# Substitutions in a nanobody against a DUF2442 protein

The target is a bacterial DUF2442 domain-containing protein, possibly a single domain of it, and the binder is a 126-residue nanobody. All structures and outcomes here come from prediction, with no affinity measured.

Target sequence: MKFHKVKDVSALSNLRLNIQFTNGTTKIYDVAPLMQRFSVFKILGDEALFRDVKVEQGGYGIVWNDDLDLSCDEL

Starting nanobody, numbered sequentially: QVQLVESGGGLVQAGDSLRLSCAASGRIDSINYIAWFRQAPGKEREFVAAINWNRGKTYYADSVRGRFTISKDNAKNTVNLRMNSLKSEDTAIYYCAALRVGATALVKLADAYDYWGQGTQVTVSS

Predicted structure:
């Protein structure tokens, strides 16, 4: 089992995210492939929504709204 | 690369309980969720329940909440669905499925699932 809780997230250009984990490491995550594959993610093409990303309570993922998230397991 | 094998289906009466099992093998380190879907004759496949492979968080369709329990046996790499208070509406072929992508928005979407078992029949008579 390998996952790390998320400490912080920030939006970057070109549908990318900078993810900081509680263990001190960081990662750049590219959201574009998910948007291409799944229509539910296509709304993230709205830059205002994309930038309004937050860490989920408890650090188990990141959320944009009630319907859109990525789990820490994914990141 | 992931194989899923369901077992435990059968014929039961309304009000009975039944336990389904899904044995996962192969590249199981690539799985984020295991879910049960079901398909009644003439209907589309519908979401029943799911569990996060690593953290154990569970998700249920409203129609089964409070009656069905999904759980994972880590030692055996199996996911179980305990079905209590069964109704005739629960009659269906039950499928185990695995989702590689870790996003809750996809958990209930059959089309997002990468691997599927062959299914096991559950029949609930009145």
């Amino acid at each position: 089992m390998k996952f790390h809780k998320v400490k912080d997230v920030s939006a970057l250009s070109n549908l990318r995210l900078n993810i900081q984990f509680t263990n001190g490491t960081t990662k750049i995550y590219d959201v574009a492939p998910l948007m291409q594959r799944f229509s539910v993610f296509k709304i993230l093409g709205d830059e205002a929504l994309f930038r309004d990303v937050k860490v989920e309570q408890g650090g188990y993922g990141i959320v944009w709204n009630d319907d859109l998230d990525l789990s820490c397991d994914e990141l | 690369q992931v194989q899923l094998v369901e077992s435990g289906g059968g014929l039961v009466q309304a009000g009975d309980s039944l336990r389904l099992s899904c044995a996962a093998s192969g590249r199981i380190d690539s799985i984020n969720y295991i879910a049960w879907f079901r398909q009644a004759p003439g209907k589309e496949r519908e979401f029943v329940a799911a569990i996060n492979w690593n953290r154990g968080k569970t998700y249920y369709a409203d129609s089964v909440r409070g009656r069905f329990t999904i759980s994972k046996d880590n030692a055996k790499n199996t996911v179980n669905l305990r079905m209590n208070s069964l109704k005739s509406e629960d009659t269906a072929i039950y499928y185990c499925a695995a989702l590689r992508v870790g996003a809750t928005a996809l958990v209930k979407l059959a089309d997002a699932y990468d691997y599927w078992g062959q299914g096991t029949q559950v029949t609930v008579s009145s």

In the starting model, CDR3 lies against the target's strand from Leu68 to Ser71 and a hydrophobic patch of Leu34, Phe38, Val40 and Phe41, with a salt bridge to Arg37. CDR2 meets the target's Asp73, Tyr60 and N-terminus. Every substitution is in the nanobody, and each variant is built on the baseline, the best design so far.

## 1. Tyr33Leu, Arg55Asn, Ala103Val

In CDR1, Tyr33 grazes the target's Ser71. CDR2's Arg55 packs against Phe3 and Tyr60 and forms a salt bridge with Asp73, while CDR3's Ala103 rests on Phe41.

The result is a large predicted loss, with no reliable pose. Asparagine lacks arginine's charge and reach, a plausible cause, though either other substitution could contribute.

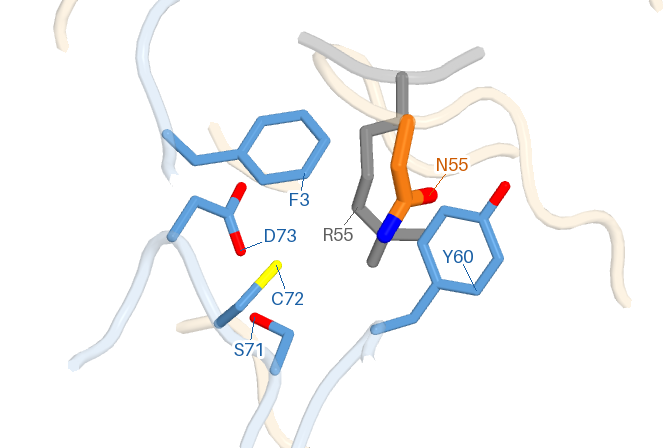
Arg55Asn with target Phe3, Tyr60 and Asp73, showing the old side chain in gray, the new in orange and target residues in blue. The close-ups each come from a single predicted structure, whose polar contacts are dashed; the text goes by what most predictions agree on, which may be fewer bonds.

## 2. Gly102Gln, Asp114Glu

Both sit in CDR3. Gly102 hydrogen-bonds through its backbone to the target's Ser71 and Glu74, and Asp114 pairs with Arg37.

The modelled interface deteriorates sharply, leaving the placement uncertain. Glutamate keeps the charge, so suspicion falls more on glutamine crowding the close backbone contact.

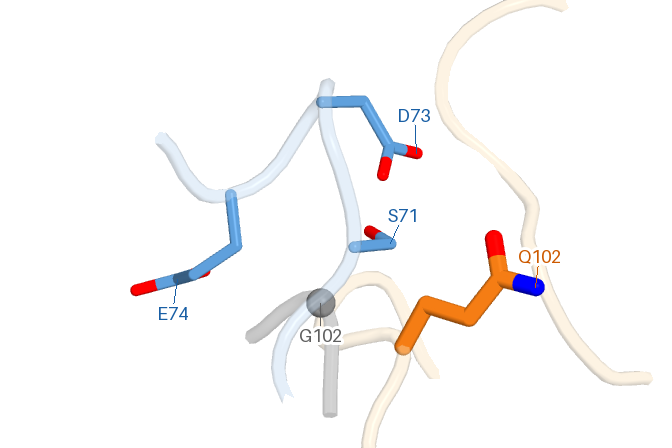
Gly102Gln beside target Ser71, Asp73 and Glu74.

## 3. Tyr33Phe, Thr104Ile

Tyr33 only brushes the target's Ser71. CDR3's Thr104 packs against Asp69 and hydrogen-bonds to it through both backbone and side chain.

Predicted affinity rises, and this becomes the baseline. Phe33 makes no lasting contact, while Ile104 keeps the packing and backbone bond. The threonine hydroxyl appears dispensable, and isoleucine may suit a strand-like backbone, but the credit cannot be divided.

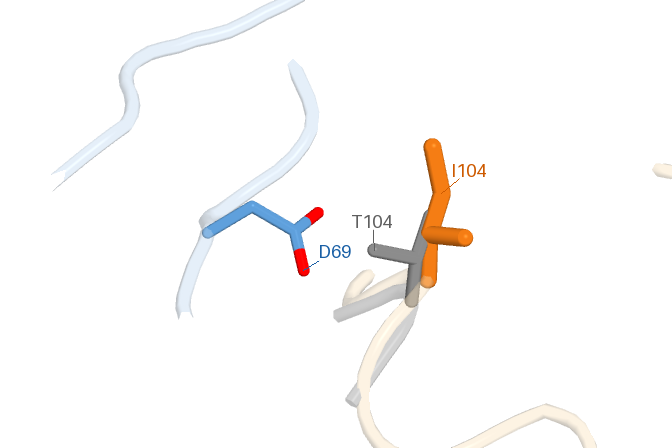
Thr104Ile against target Asp69.

## 4. Ser30Gln, Gly102Tyr, Ala112Ile

CDR1's Ser30 has no stable contact. Gly102 bonds to the target's Ser71 and Glu74, and CDR3's Ala112 touches Phe38.

This variant comes out far behind in the prediction and cannot be placed confidently. Added bulk at 102 or 112 may push CDR3 off the surface.

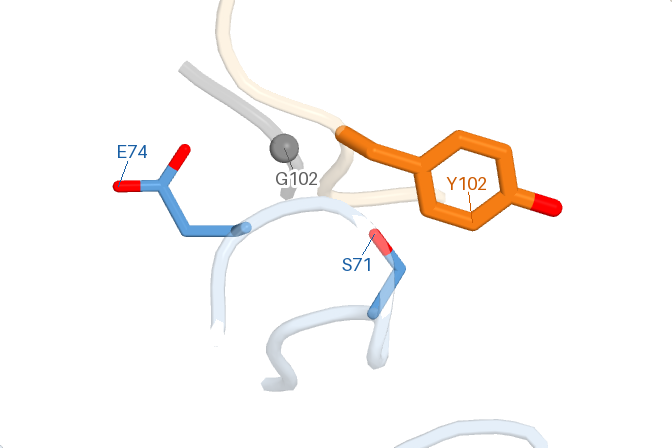
Gly102Tyr near target Ser71 and Glu74.

## 5. Asn52Asp, Arg55Asp

CDR2's Asn52 hydrogen-bonds to the target's Asp73. Arg55 pairs with that aspartate and lies against Phe3, Tyr60 and Cys72.

The predicted effect is strongly negative, and no dependable pose emerges. Replacing Asp73's partners with carboxylates probably turns attraction into repulsion.

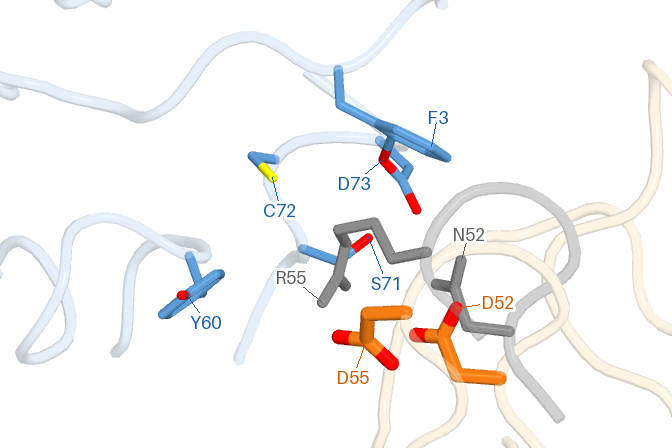
Arg55Asp and Asn52Asp with target Phe3, Tyr60 and Asp73.

## 6. Arg55Lys, Asp114Ser

Arg55 and Asp114 form salt bridges with the target's Asp73 and Arg37, respectively.

Predicted affinity falls steeply. Lys55 retains only the Tyr60 packing, and Ser114 makes no steady contact. Asn54 also loses the target's Phe3, and Val101 loses Leu34. Positive charge alone does not preserve the Asp73 bridge here, suggesting that arginine's flat guanidinium group matters, although losing Asp114 may also be costly.

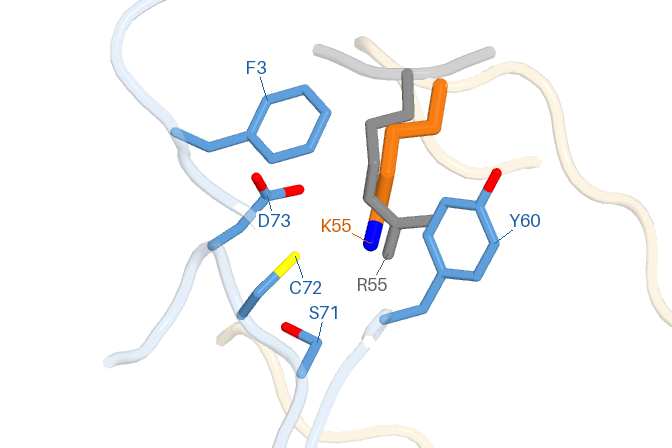
Arg55Lys among target Phe3, Tyr60, Cys72 and Asp73.

## 7. Asp29Glu, Ile104His

CDR1's Asp29 has no regular partner, while Ile104 packs on and backbone-bonds to the target's Asp69.

The pair gives a predicted loss. Glu29 stays unengaged, and His104 adds a side-chain hydrogen bond to Asp69, while Arg55 loses touch with Cys72. An extra polar bond need not help, perhaps because it competes with water.

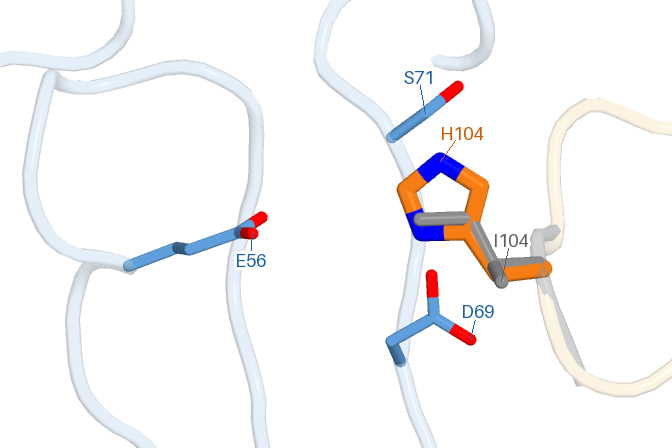
Ile104His with target Glu56, Asp69 and Ser71.

## 8. Gly102Pro, Ala103Asp, Leu106Tyr

Gly102 bonds to the target's Ser71 and Glu74. Ala103 contacts Phe41, and CDR3's Leu106 packs against Phe38 and Phe41.

The modelled interface deteriorates badly, with no trustworthy pose. Each change is suspect: proline removes a backbone NH, aspartate brings charge to a hydrophobic patch, and tyrosine may be too large.

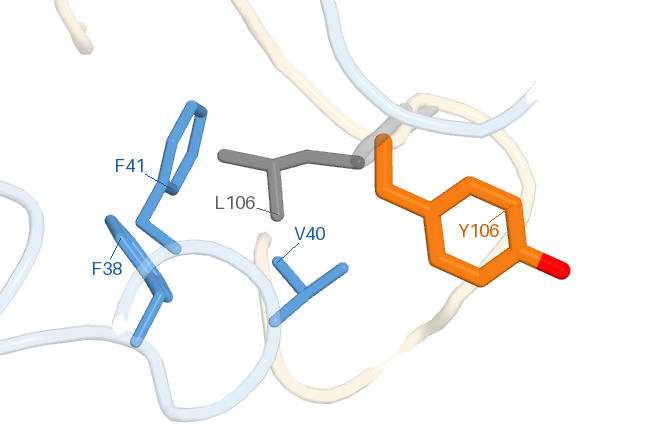
Leu106Tyr overlaid on the baseline's pose, with target Phe38, Val40 and Phe41.

## 9. Asn32Tyr, Asn54Tyr, Ala103Tyr

CDR1's Asn32 skims the target's Asp73 and Glu74, CDR2's Asn54 rests on Phe3, and Ala103 meets Phe41.

A large predicted loss follows, and the binding mode is unresolved. There may be too little room for these aromatic rings.

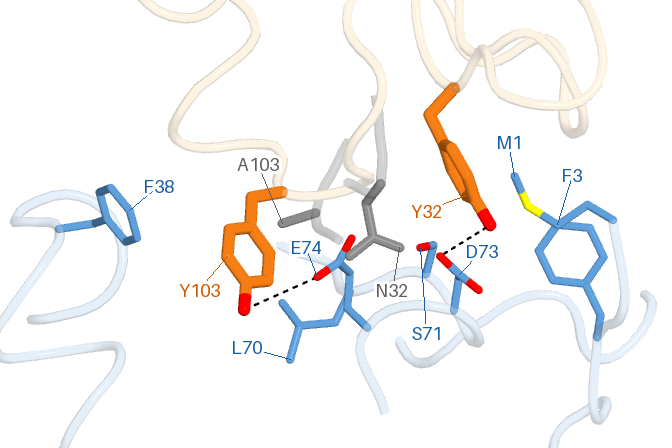
Ala103Tyr and Asn32Tyr with target Phe3, Phe38, Asp73 and Glu74.

## 10. Arg100Asp, Ala110Pro

In CDR3, Arg100 makes only a glancing contact with the target's Glu74, and Ala110 has no steady partner.

The modelled interface improves, and both are carried forward. Asp100 joins Asp114 in pairing with the target's Arg37, so the reversal probably trades like-charge repulsion for attraction. Pro110 remains out of contact but might stiffen the loop.

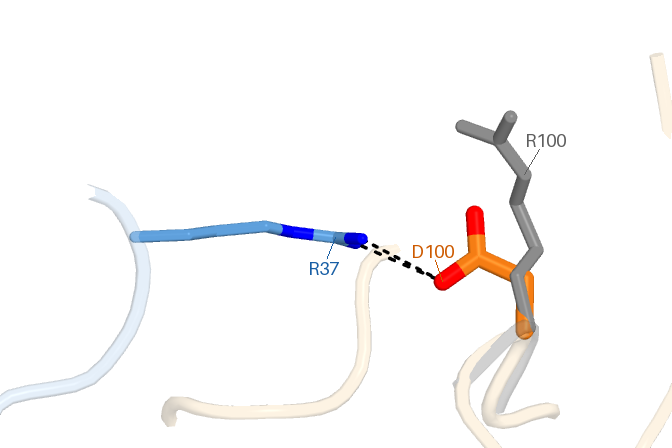
Arg100Asp beside target Arg37.

## 11. Ile28Thr, Asn32Thr, Val107Ile

Neither CDR1's Ile28 nor CDR3's Val107 engages the target consistently. Asn32 lightly touches Asp73 and Glu74.

This variant comes out ahead in the prediction and becomes the baseline. None of the new residues holds a steady contact, so the contacts leave the gain unexplained.

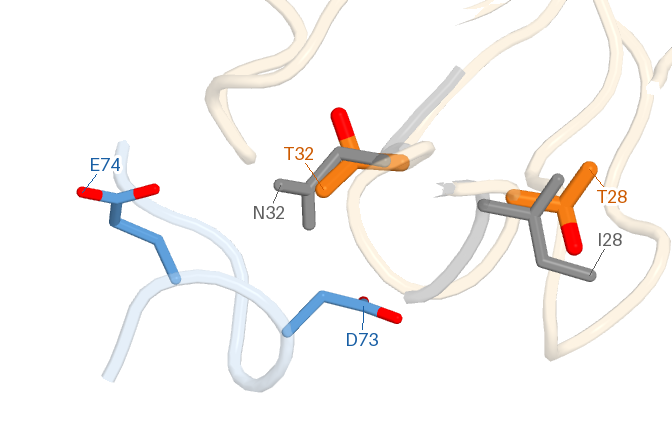
Asn32Thr and Ile28Thr with target Asp73 and Glu74.

## 12. Ser30Gly, Val101Ile

Ser30 now grazes the target's Lys2, and CDR3's Val101 packs against Leu34 and Phe38.

The predicted effect is negative. Both new residues keep those contacts, but Asp100 loses its bridge to Arg37. The larger isoleucine may displace its neighbour, though glycine could also loosen CDR1.

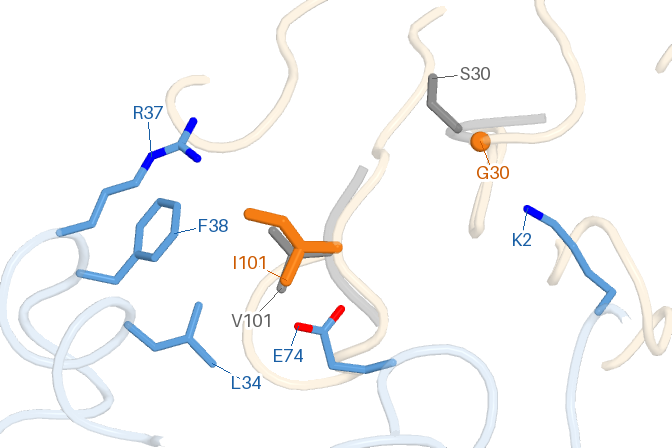
Val101Ile and Ser30Gly with target Lys2, Leu34, Arg37 and Phe38.

## 13. Asn52Pro, Ala105Leu, Ala112Asn

Asn52 bonds to the target's Asp73, and Ala112 touches Phe38. CDR3's Ala105 rests on Leu68 and backbone-bonds to Asp69.

Predicted affinity falls sharply, without a credible pose. Proline cannot supply the Asp73 bond, and either alanine site may be too tight for its replacement.

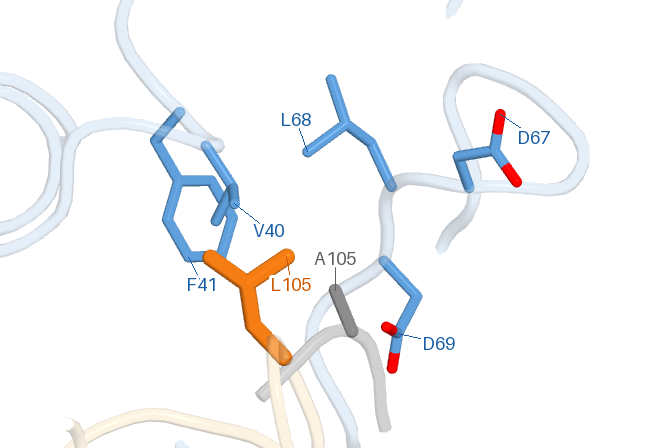
Ala105Leu overlaid on the baseline's pose, with target Val40, Phe41, Leu68 and Asp69.

## 14. Asn52Asp, Ile104Thr

Asn52 hydrogen-bonds to the target's Asp73, while Ile104 lies along Asp69.

The variant finishes far behind in the prediction. Asp52 puts a like charge beside Asp73. Arg55 loses its salt bridge and Phe3 contact, and Asn54 leaves Lys2 and bonds to Asp73. Thr104 keeps the backbone bond and trades packing for a side-chain bond. Since the starting design accommodates Thr104, repulsion at 52 is the likelier main cause.

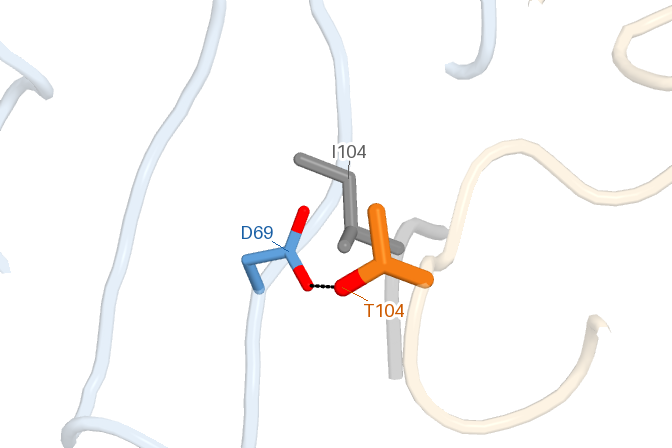
Ile104Thr against target Asp69.

## 15. Gly102Arg, Ala105Tyr

Gly102 and Ala105 hold the target's strand through backbone bonds to Ser71 and Asp69, respectively.

The predicted loss is large, and the pose is unreliable. Arginine might complement the target's nearby Asp73 and Glu74, but either bulky side chain probably obstructs the backbones' approach.

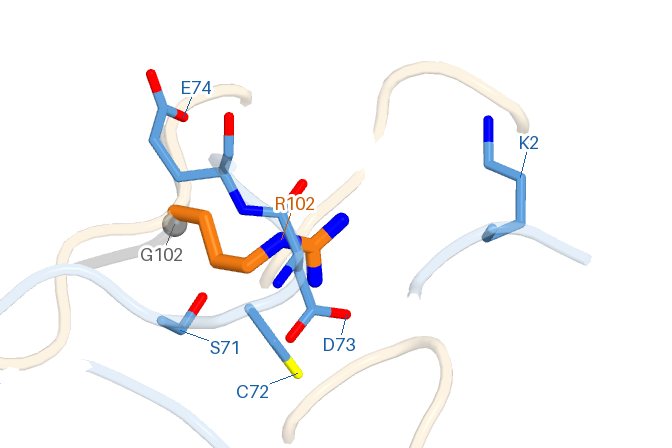
Gly102Arg overlaid on the baseline's pose, with target Ser71, Asp73 and Glu74.

## 16. Arg55Tyr, Val101Ile

Arg55 pairs with the target's Asp73 and packs against Phe3, Tyr60 and Cys72. Val101 contacts Leu34 and Phe38.

The modelled interface deteriorates greatly. Tyr55 keeps Phe3 and Tyr60 but loses Cys72 and the salt bridge, while Ile101 keeps only Phe38. Asn54 gains a bond to Asp73, Ala105 shifts from Leu68 to Val40, and Asp100 again loses Arg37. Aromatic packing seemingly cannot replace arginine's charge, and the recurring Arg37 loss implicates Ile101.

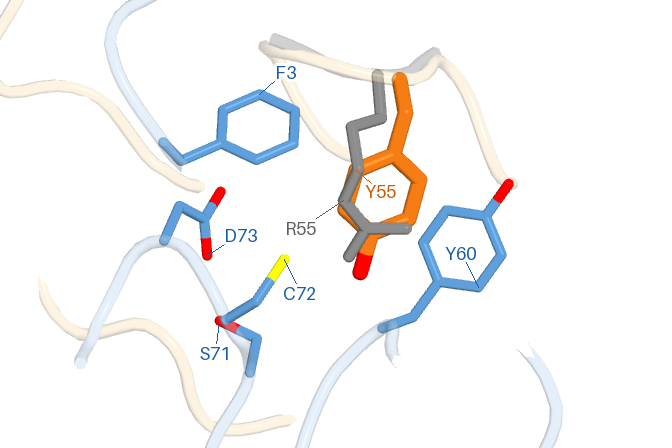
Arg55Tyr with target Phe3, Tyr60, Cys72 and Asp73.

## The resulting design

Variant 11 is the best overall, carrying Ile28Thr, Asn32Thr, Tyr33Phe, Arg100Asp, Thr104Ile, Val107Ile and Ala110Pro. Its predicted gain over the start is large, though confidence in the modelled interface is moderate.

Final nanobody: QVQLVESGGGLVQAGDSLRLSCAASGRTDSITFIAWFRQAPGKEREFVAAINWNRGKTYYADSVRGRFTISKDNAKNTVNLRMNSLKSEDTAIYYCAALDVGAIALIKLPDAYDYWGQGTQVTVSS

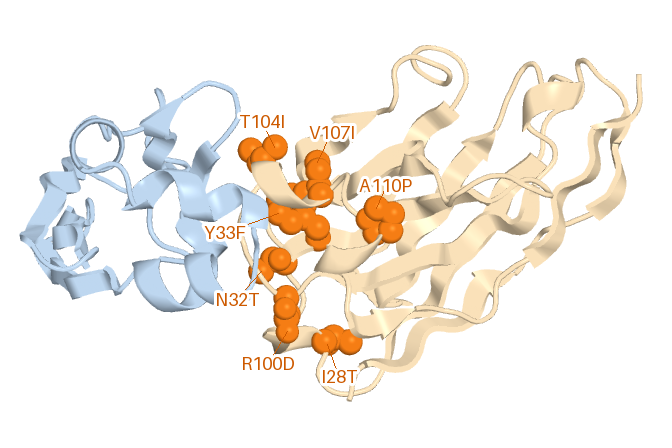
The final complex, with the target pale blue, the nanobody pale orange and side chains that differ from the start as orange spheres.

## What this target wants

Because substitutions came in groups, single-position preferences are inferences. The predictions favor a CDR3 whose backbone lies close to the target's Asp69 and Ser71, with glycine at 102, isoleucine at 104 and alanine at 105. The hydrophobic patch around the target's Leu34, Phe38 and Phe41 appears to suit the modest aliphatic side chains of Val101, Ala103, Leu106 and Ala112.

They also favor matched charges: Asp100 and Asp114 for the target's Arg37, and Arg55 with neutral Asn52 for its Asp73. They weigh against acids facing Asp73, replacing Arg55 even with lysine, any substitute for Gly102, and extra bulk at 101, 103, 105, 106 or 112.